User: How can a nanobody grip a site where greasy, aromatic helix surfaces lie beside acidic side chains? The target is 6-carboxy-5,6,7,8-tetrahydropterin synthase from Actinomycetes.

Target sequence: MLTITKEFHFSSSHVLDRLPEGHPCARMHGHNYVVVLELSAPRAELNHAGFVRDYRELDVFKKWLDDTLDHRHLNEVMDGVSPSAENLAVWIHDLWREQLPELTAVRVSETPKTWVVYRPAPLRGPAG

Starting nanobody: EVQLVESGGGLVQAGGSLRLSCVASGIITNGTLYAWYRQPPGNERDWVATIYGGATVYADSVKGRFTVSRDNAKNTLYLQMNSLEPEDTATYYCWDYYRDIWGQGTLVTVSS

Backbone model:
Amino acid sequence: MLTITKEFHFSSSHVLDRLPEGHPCARMHGHNYVVVLELSAPRAELNHAGFVRDYRELDVFKKWLDDTLDHRHLNEVMDGVSPSAENLAVWIHDLWREQLPELTAVRVSETPKTWVVYRPAPLRGPAG
Amino acid sequence: EVQLVESGGGLVQAGGSLRLSCVASGIITNGTLYAWYRQPPGNERDWVATIYGGATVYADSVKGRFTVSRDNAKNTLYLQMNSLEPEDTATYYCWDYYRDIWGQGTLVTVSS
């Protein structure tokens, strides 16, 4: 199993309003987020050039981040999902799983020292 | 439980537009993922578009031509299809990802 990674950045605000009043995260604040996509394939399934996927093919994800998340309020974009780093990692993965079939993990950081890693169990394709 | 019923399919000339609807018998929420798939005649189902909260992702083949949306008050998902091409001919299905519930599909035929 070979894994490639690519790192992306965006800045966003959020509020976690299900926390007790007075909790620091219950107020609106901003973060500089780092998102890492991990794409994996068995050695036997590398493409003709010997890649899991060409890194340039991830530019669609960068554009989507720039258009959808960067300089946005996450509570509005992730409407219906509390915008914790954990939920953001799951939310990004589930949105992008069909466009990026090799996607095996999403990593999210709100601060330089803290990371969330979402590694879903392997899913079968659509029922049918 | 939740059932999904697609409608709005039909015969349309190339370059035309259609809007598909997917009506849920239960509550549609922003907190889950819904998607549109299509099955061309004699082929497997292909992913078309995903909506989750306020965000959307599209397959490359439809980007710029198709728009997915949701109206929670009407328990309805929409797929607006513009600039239709013969290659868009397929049965279109909506899907509730977390419940793993599919609609029965609506046929779209695009003629030259």
């Amino acid at each position: 199993m070979l894994t490639i990674t690519k790192e992306f950045h965006f800045s966003s605000s959020h509020v976690l309003d299900r926390l007790p009043e007075g909790h620091p995260c219950a107020r609106m604040h901003g973060h500089n987020y780092v998102v890492v996509l991990e794409l994996s394939a068995p050695r036997a399934e590398l493409n003709h050039a010997g890649f899991v996927r060409d890194y340039r093919e991830l530019d669609v994800f960068k554009k989507w981040l720039d258009d959808t998340l960067d300089h946005r309020h996450l509570n509005e974009v992730m409407d219906g999902v509390s915008p914790s780093a954990e939920n953001l990692a799951v939310w990004i993965h589930d949105l992008w799983r069909e466009q990026l079939p090799e996607l095996t993990a999403v990593r999210v950081s709100e601060t330089p020292k803290t990371w969330v890693v979402y590694r879903p169990a392997p899913l079968r394709g659509p029922a049918g | 439980e939740v059932q999904l019923v697609e409608s709005g399919g039909g015969l349309v000339q190339a370059g035309g537009s259609l809007r598909l609807s997917c009506v849920a018998s239960g509550i549609i929420t922003n907190g889950t993922l819904y998607a549109w798939y299509r099955q061309p005649p004699g082929n497997e189902r292909d992913w078309v578009a995903t909506i989750y909260g306020g965000a959307t992702v599209y397959a490359d083949s439809v980007k710029g031509r198709f728009t997915v949306s949701r109206d929670n008050a009407k328990n309805t998902l929409y797929l607006q299809m513009n600039s239709l091409e013969p290659e868009d001919t397929a049965t279109y299905y909506c899907w509730d990802y977390y419940r793993d519930i599919w609609g029965q599909g609506t046929l779209v035929t695009v003629s030259s």

Expert: It has to cover the nonpolar surface while leaving charged groups either water or a polar partner. At the start, the binder's CDR2 lies across target W64, W91 and L95, CDR1 reaches target D79, and CDR3 meets target D94. Every structure and outcome here is predicted, not measured. Numbering is sequential along each chain, not by an antibody scheme.

User: What do G54→S and Y58→I in CDR2 do?

Expert: Together they are expected to help, and both enter the parent sequence. S54 keeps glycine's backbone hydrogen bond with target V77, rests against that residue and adds a hydrogen bond to the backbone of target E76. Binder position 58 only grazes target Q99 either way. Neither mutation can be credited alone.

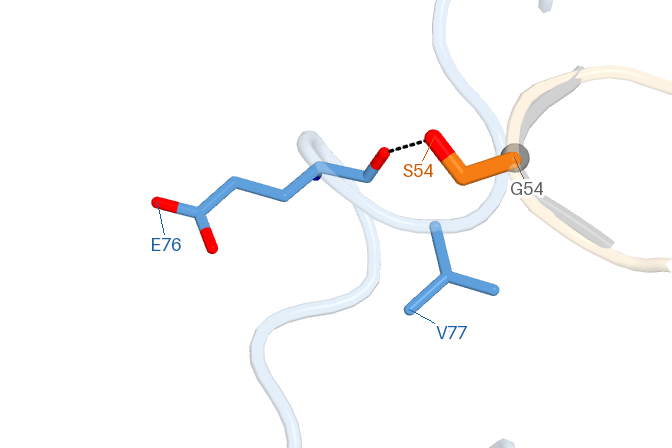
G54→S beside target E76 and V77, with the old side chain gray, the new one orange and target residues blue. In every panel, a dashed line is a polar contact in that particular model; the text counts only contacts that most of the models share.

User: What about Y52→V in CDR2 with Y97→R in CDR3?

Expert: That variant is expected to hurt badly. Valine still meets target W91 and L95 but lacks tyrosine's reach to V81, and binder S54 loses its hold on target E76 and V77. The new arginine trades packing against target D94 and R97 for a salt bridge to D94, which does not rescue the pair.

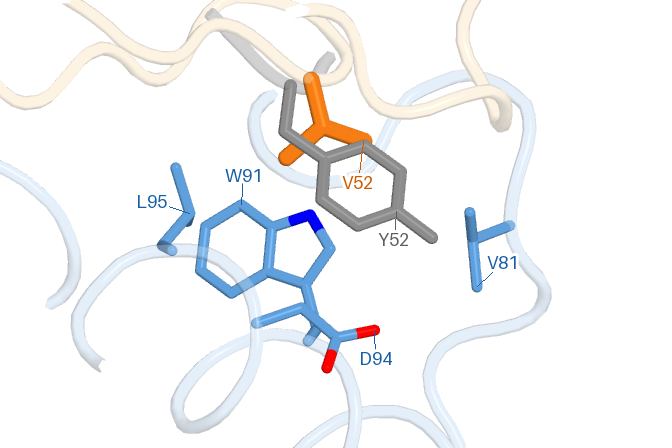
Y52→V with target V81, W91, D94 and L95.

User: And V57→E with A59→L, both in CDR2?

Expert: These are expected to hurt greatly, and no reliable binding arrangement emerges. In the parent sequence, V57 nestles against target W64, L95 and W96, while A59 skims target Q99. Burying a carboxylate among nonpolar groups is a plausible cost, though the leucine may contribute.

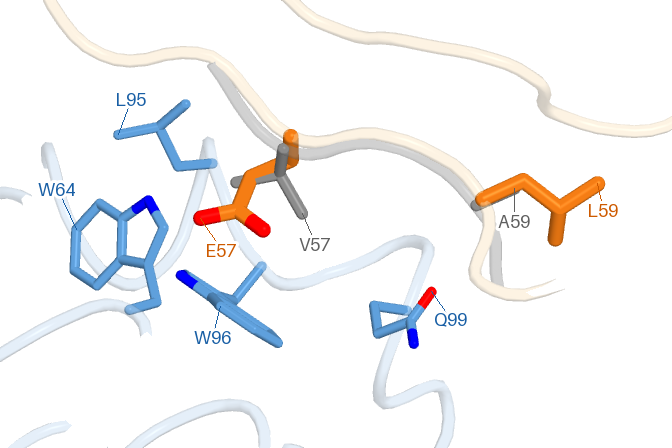
V57→E and A59→L laid onto the earlier pose, near target W64, L95, W96 and Q99.

User: How does Y52→L fare alone?

Expert: It is expected to hurt. Leucine retains the contacts with target W91 and L95 but gives up V81. Being hydrophobic seems insufficient here, and a broad aromatic ring probably spans the patch better.

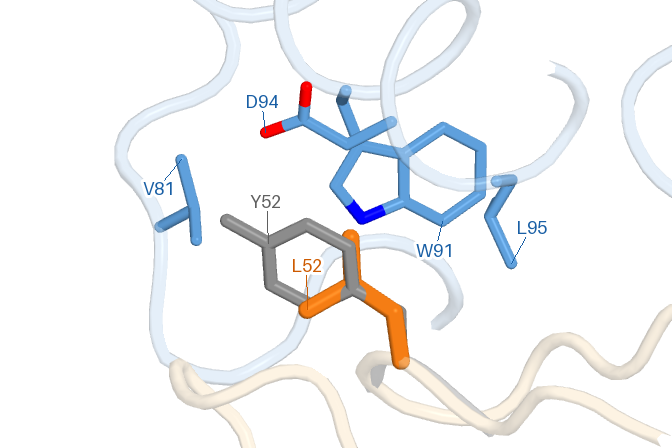
Y52→L with target V81, W91, D94 and L95.

User: Suppose CDR2 takes A55→G and V57→A?

Expert: The pair is expected to hurt severely, leaving the nanobody without a credible placement. Binder A55 normally leans on target W91, and V57 on target W64, L95 and W96. Trimming both presumably removes useful nonpolar surface, and glycine may loosen the loop.

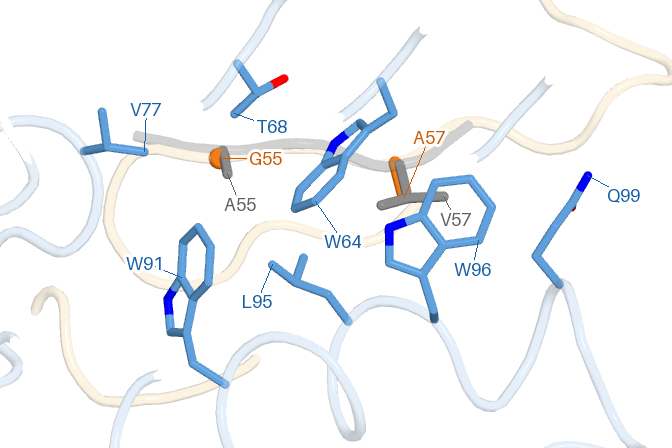
A55→G and V57→A laid onto the earlier pose, near target W64, W91, L95 and W96.

User: What happens with Y52→N and V57→G?

Expert: This too is expected to hurt greatly, with no dependable pose to inspect. A small amide replaces the ring covering target V81, W91 and L95, and the side chain facing target W64, L95 and W96 disappears. Lost hydrophobic packing is the likely cause.

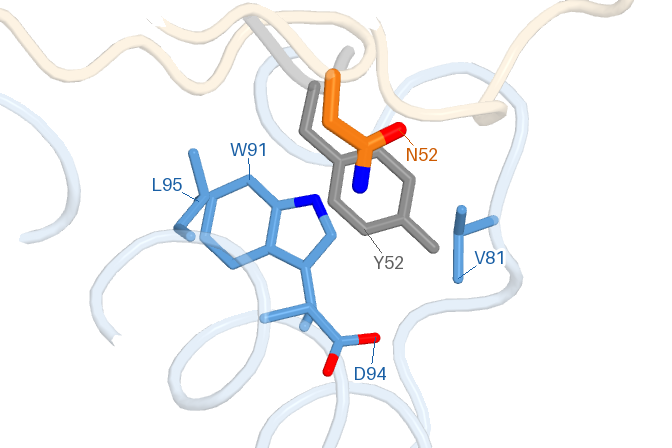
Y52→N laid onto the earlier pose, near target V81, W91 and L95.

User: What does Y97→K do in CDR3?

Expert: It is expected to help, so K97 joins the parent sequence. Tyrosine lies against target D94 and R97, whereas lysine packs against D94 alone. A positive charge may suit that aspartate, but no salt bridge appears and the like charge of target R97 is close, so the contacts explain the gain only partly.

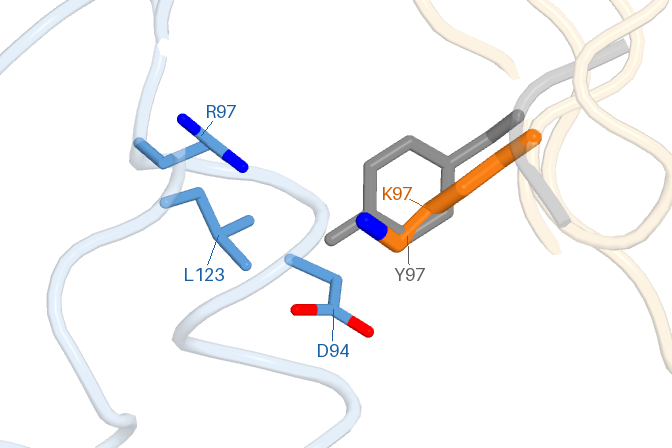
Y97→K with target D94, R97 and L123.

User: How about G31→L in CDR1 with S54→E?

Expert: They are expected to hurt a great deal. Leucine settles against target G80, which glycine only brushes. E54 keeps the backbone bond and packing with target V77, but loses the bond to target E76 and brings negative charge near target D79. Repulsion is plausible, although losing a flexible glycine could also matter.

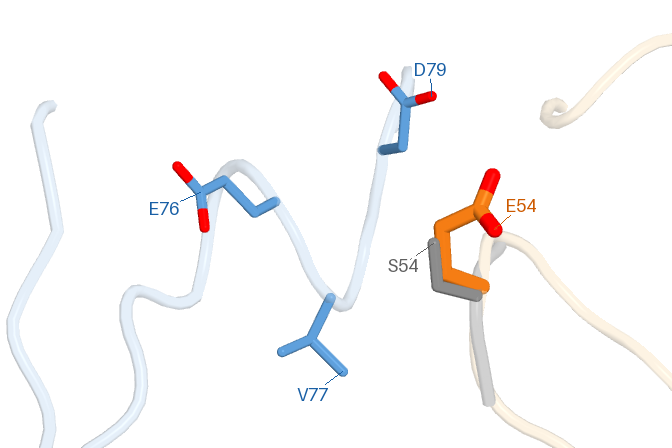
S54→E with target E76, V77 and D79.

User: And V57→P by itself?

Expert: Proline is expected to hurt sharply. It touches target L95 but abandons W64 and W96. Hydrogen bonds from the binder's T56 backbone to target W64 and from binder D60 to target Q99 also vanish, and target L95 exchanges binder T50 for A55 as a neighbor. Proline's constrained backbone probably distorts this stretch.

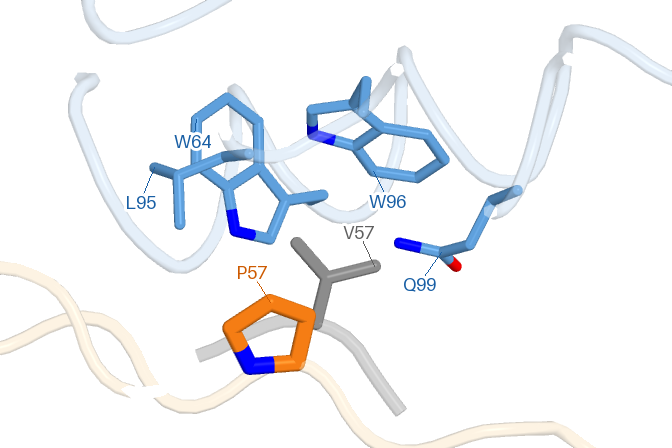
V57→P with target W64, L95, W96 and Q99.

User: What comes of G31→Y with Y52→T?

Expert: The combination is expected to hurt badly. Y31, like glycine, hardly engages target G80 and V81. T52 keeps target W91 and L95 but misses V81, and binder S54 loses its bond to target E76. This fits a need for reach at position 52, without isolating it.

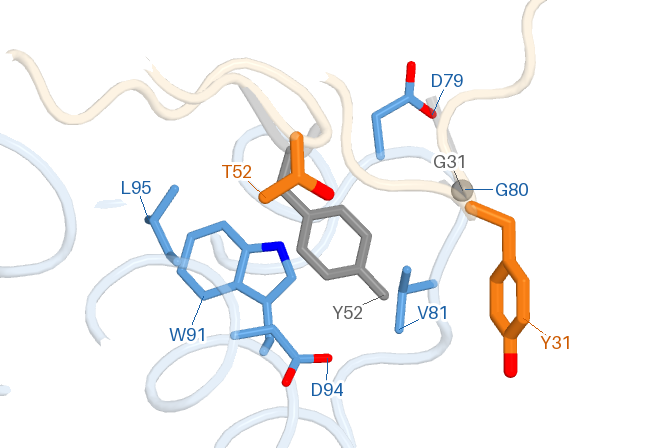
Y52→T and G31→Y with target G80, V81, W91 and L95.

User: What about S54→T?

Expert: Little change is expected, and serine stays. Threonine preserves the backbone bond with target V77 and replaces serine's bond to target E76 with another to the V77 backbone. The E76 bond therefore looks replaceable.

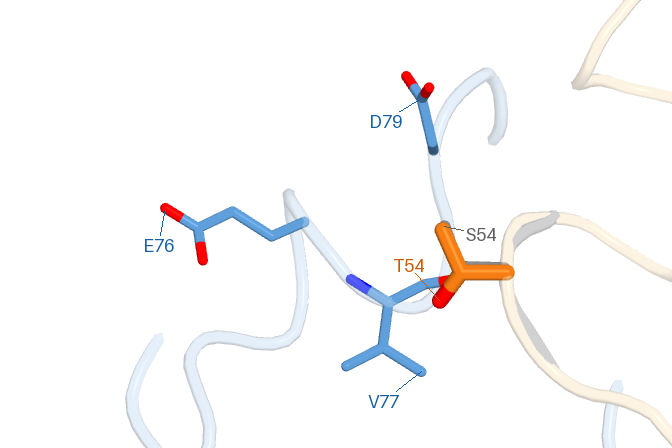
S54→T with target E76, V77 and D79.

User: How do N30→I in CDR1 and G53→Y in CDR2 fare?

Expert: They are expected to hurt heavily. Isoleucine cannot reproduce asparagine's hydrogen bond to target D79. Y53 spreads over target D79, G80, V81 and W91, far beyond glycine's faint contact, but binder Y52 loses target V81 and framework Y37 stops packing against target E98. The added bulk may displace better interactions.

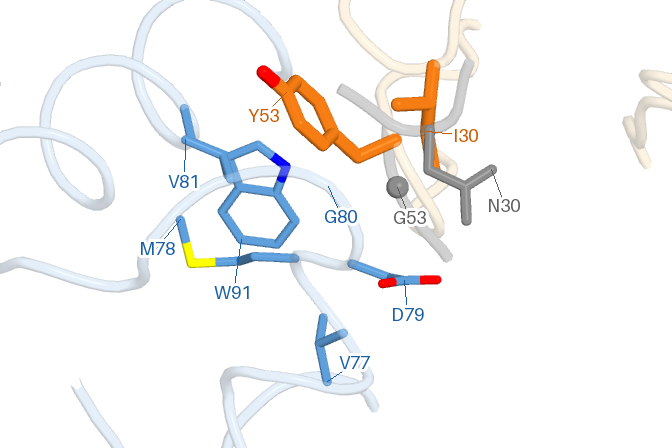
G53→Y and N30→I with target D79, G80, V81 and W91.

User: And A55→K alone?

Expert: It is expected to hurt severely, and no trustworthy docking remains. Alanine's methyl group sits against target W91, where a long, charged side chain probably finds neither room nor enough water.

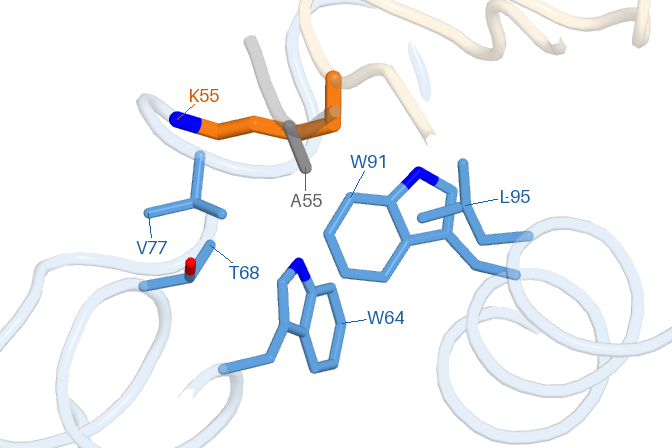
A55→K laid onto the earlier pose, near target W64, V77, W91 and L95.

User: What if S54→G restores the original residue?

Expert: The effect is expected to be roughly neutral, and the parent sequence keeps serine. Glycine drops the bond to target E76 and the packing against target V77, but retains the backbone bond. This hints that Y58→I matters in the first variant, although its scant contact does not explain how.

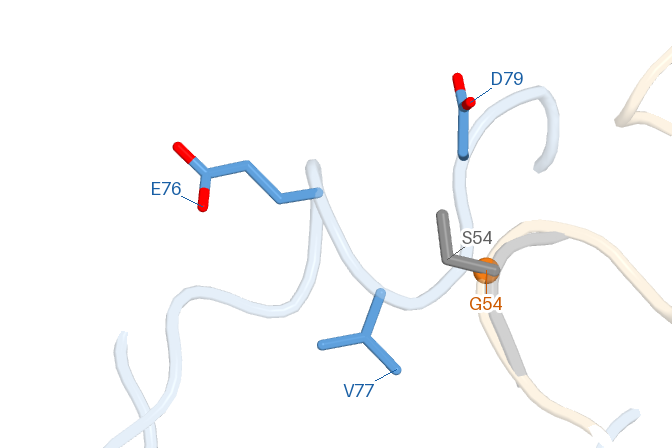
S54→G with target E76, V77 and D79.

User: What do N30→H and K97→N do together?

Expert: They are expected to hurt greatly. H30 loses the hydrogen bond and packing with target D79, N97 scarcely reaches target D94, and the nanobody shifts position. Loosening contact with both aspartates may be responsible, but each mutation's share is unknown.

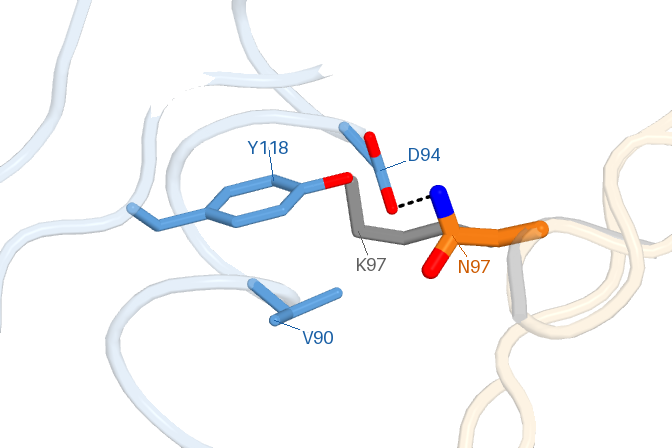
K97→N with the old binder laid onto the new pose, near target V90, D94 and Y118.

User: How about Y52→W with S54→Y?

Expert: That is expected to make no real difference, so neither is kept. Tryptophan covers target V81, W91 and L95 as tyrosine does, and adds D94. Y54 holds the backbone bond with target V77, loses the E76 bond and leans on target D79. Both seem tolerated, though opposing effects could cancel.

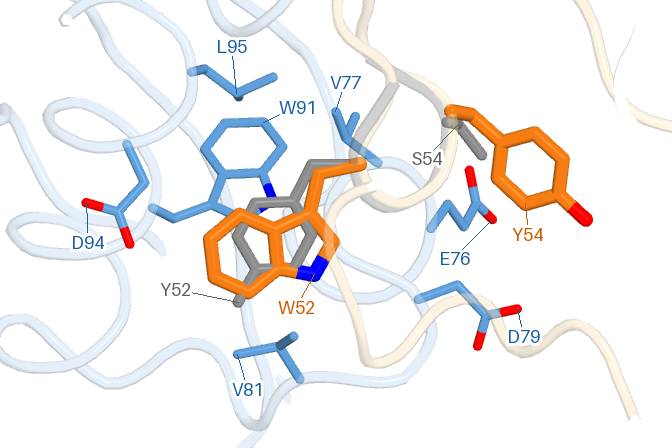
Y52→W and S54→Y with target V77, D79, V81, W91 and L95.

User: And N30→K with S54→R?

Expert: This pair is expected to help, and both pass into the parent sequence. K30 replaces a hydrogen bond to target D79 with a salt bridge and also touches target G80. R54 loses the bond to target E76 but keeps the backbone bond and packing with V77. Positive charge plausibly suits this acidic stretch, though the contributions cannot be separated.

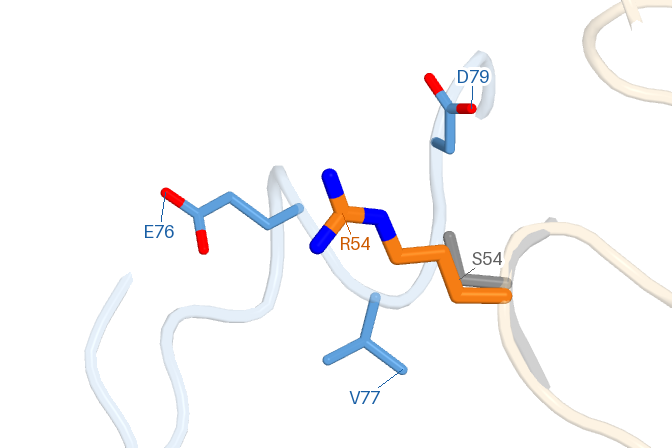
S54→R with target E76, V77 and D79.

User: What about K30→N with G53→Y?

Expert: The variant is expected to hurt badly. The salt bridge to target D79 reverts to a hydrogen bond, and Y53, like glycine, makes only glancing contact. Binder Y52 leaves target V81 and L95 for M78 and the D79 backbone. Binder L33 picks up target L95, but Y37 loses its packing against target E98. Bulk at 53 may again be dislodging its neighbor.

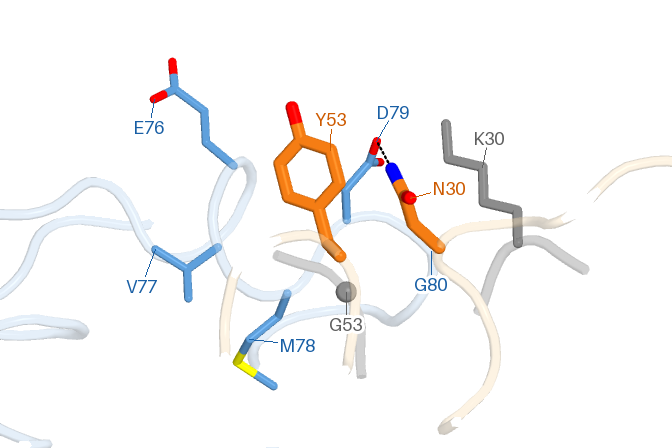
K30→N and G53→Y with target E76, V77, M78 and D79.

User: Which design comes out best overall?

Expert: The one carrying N30→K, G54→R, Y58→I and Y97→K relative to the start. It is predicted to be far better than the starting nanobody, with a confidently modelled interface.

Its sequence: EVQLVESGGGLVQAGGSLRLSCVASGIITKGTLYAWYRQPPGNERDWVATIYGRATVIADSVKGRFTVSRDNAKNTLYLQMNSLEPEDTATYYCWDKYRDIWGQGTLVTVSS

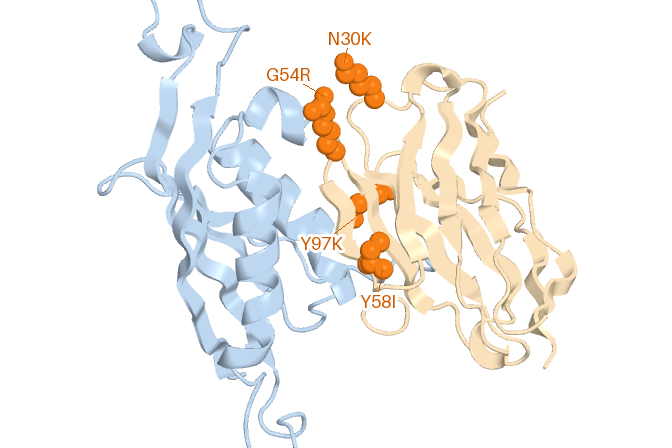
The whole final complex, with the target pale blue, the binder pale orange and side chains that differ from the start as orange spheres.

User: So what does this target want from a binder?

Expert: The predictions favor a nonpolar CDR2 center: a large aromatic at 52 spanning target V81, W91 and L95, a small alanine at 55 against target W91, and valine at 57 against target W64, L95 and W96. Backbone hydrogen bonds link binder 54 to target V77 and binder 56 to target W64, and position 54 accepts varied side chains.

Around that center, they favor lysines at binder 30 and 97, facing target D79 and D94. Binder Y37, D60 and Y98 hydrogen bond to target E98, Q99 and D94 respectively, though no variant tests them.

They disfavor smaller side chains at binder 52, lysine at 55 and proline at 57. On the weaker evidence of paired mutations, they also argue against bulk at 53, negative charge at 54 or 57, and shrinking V57.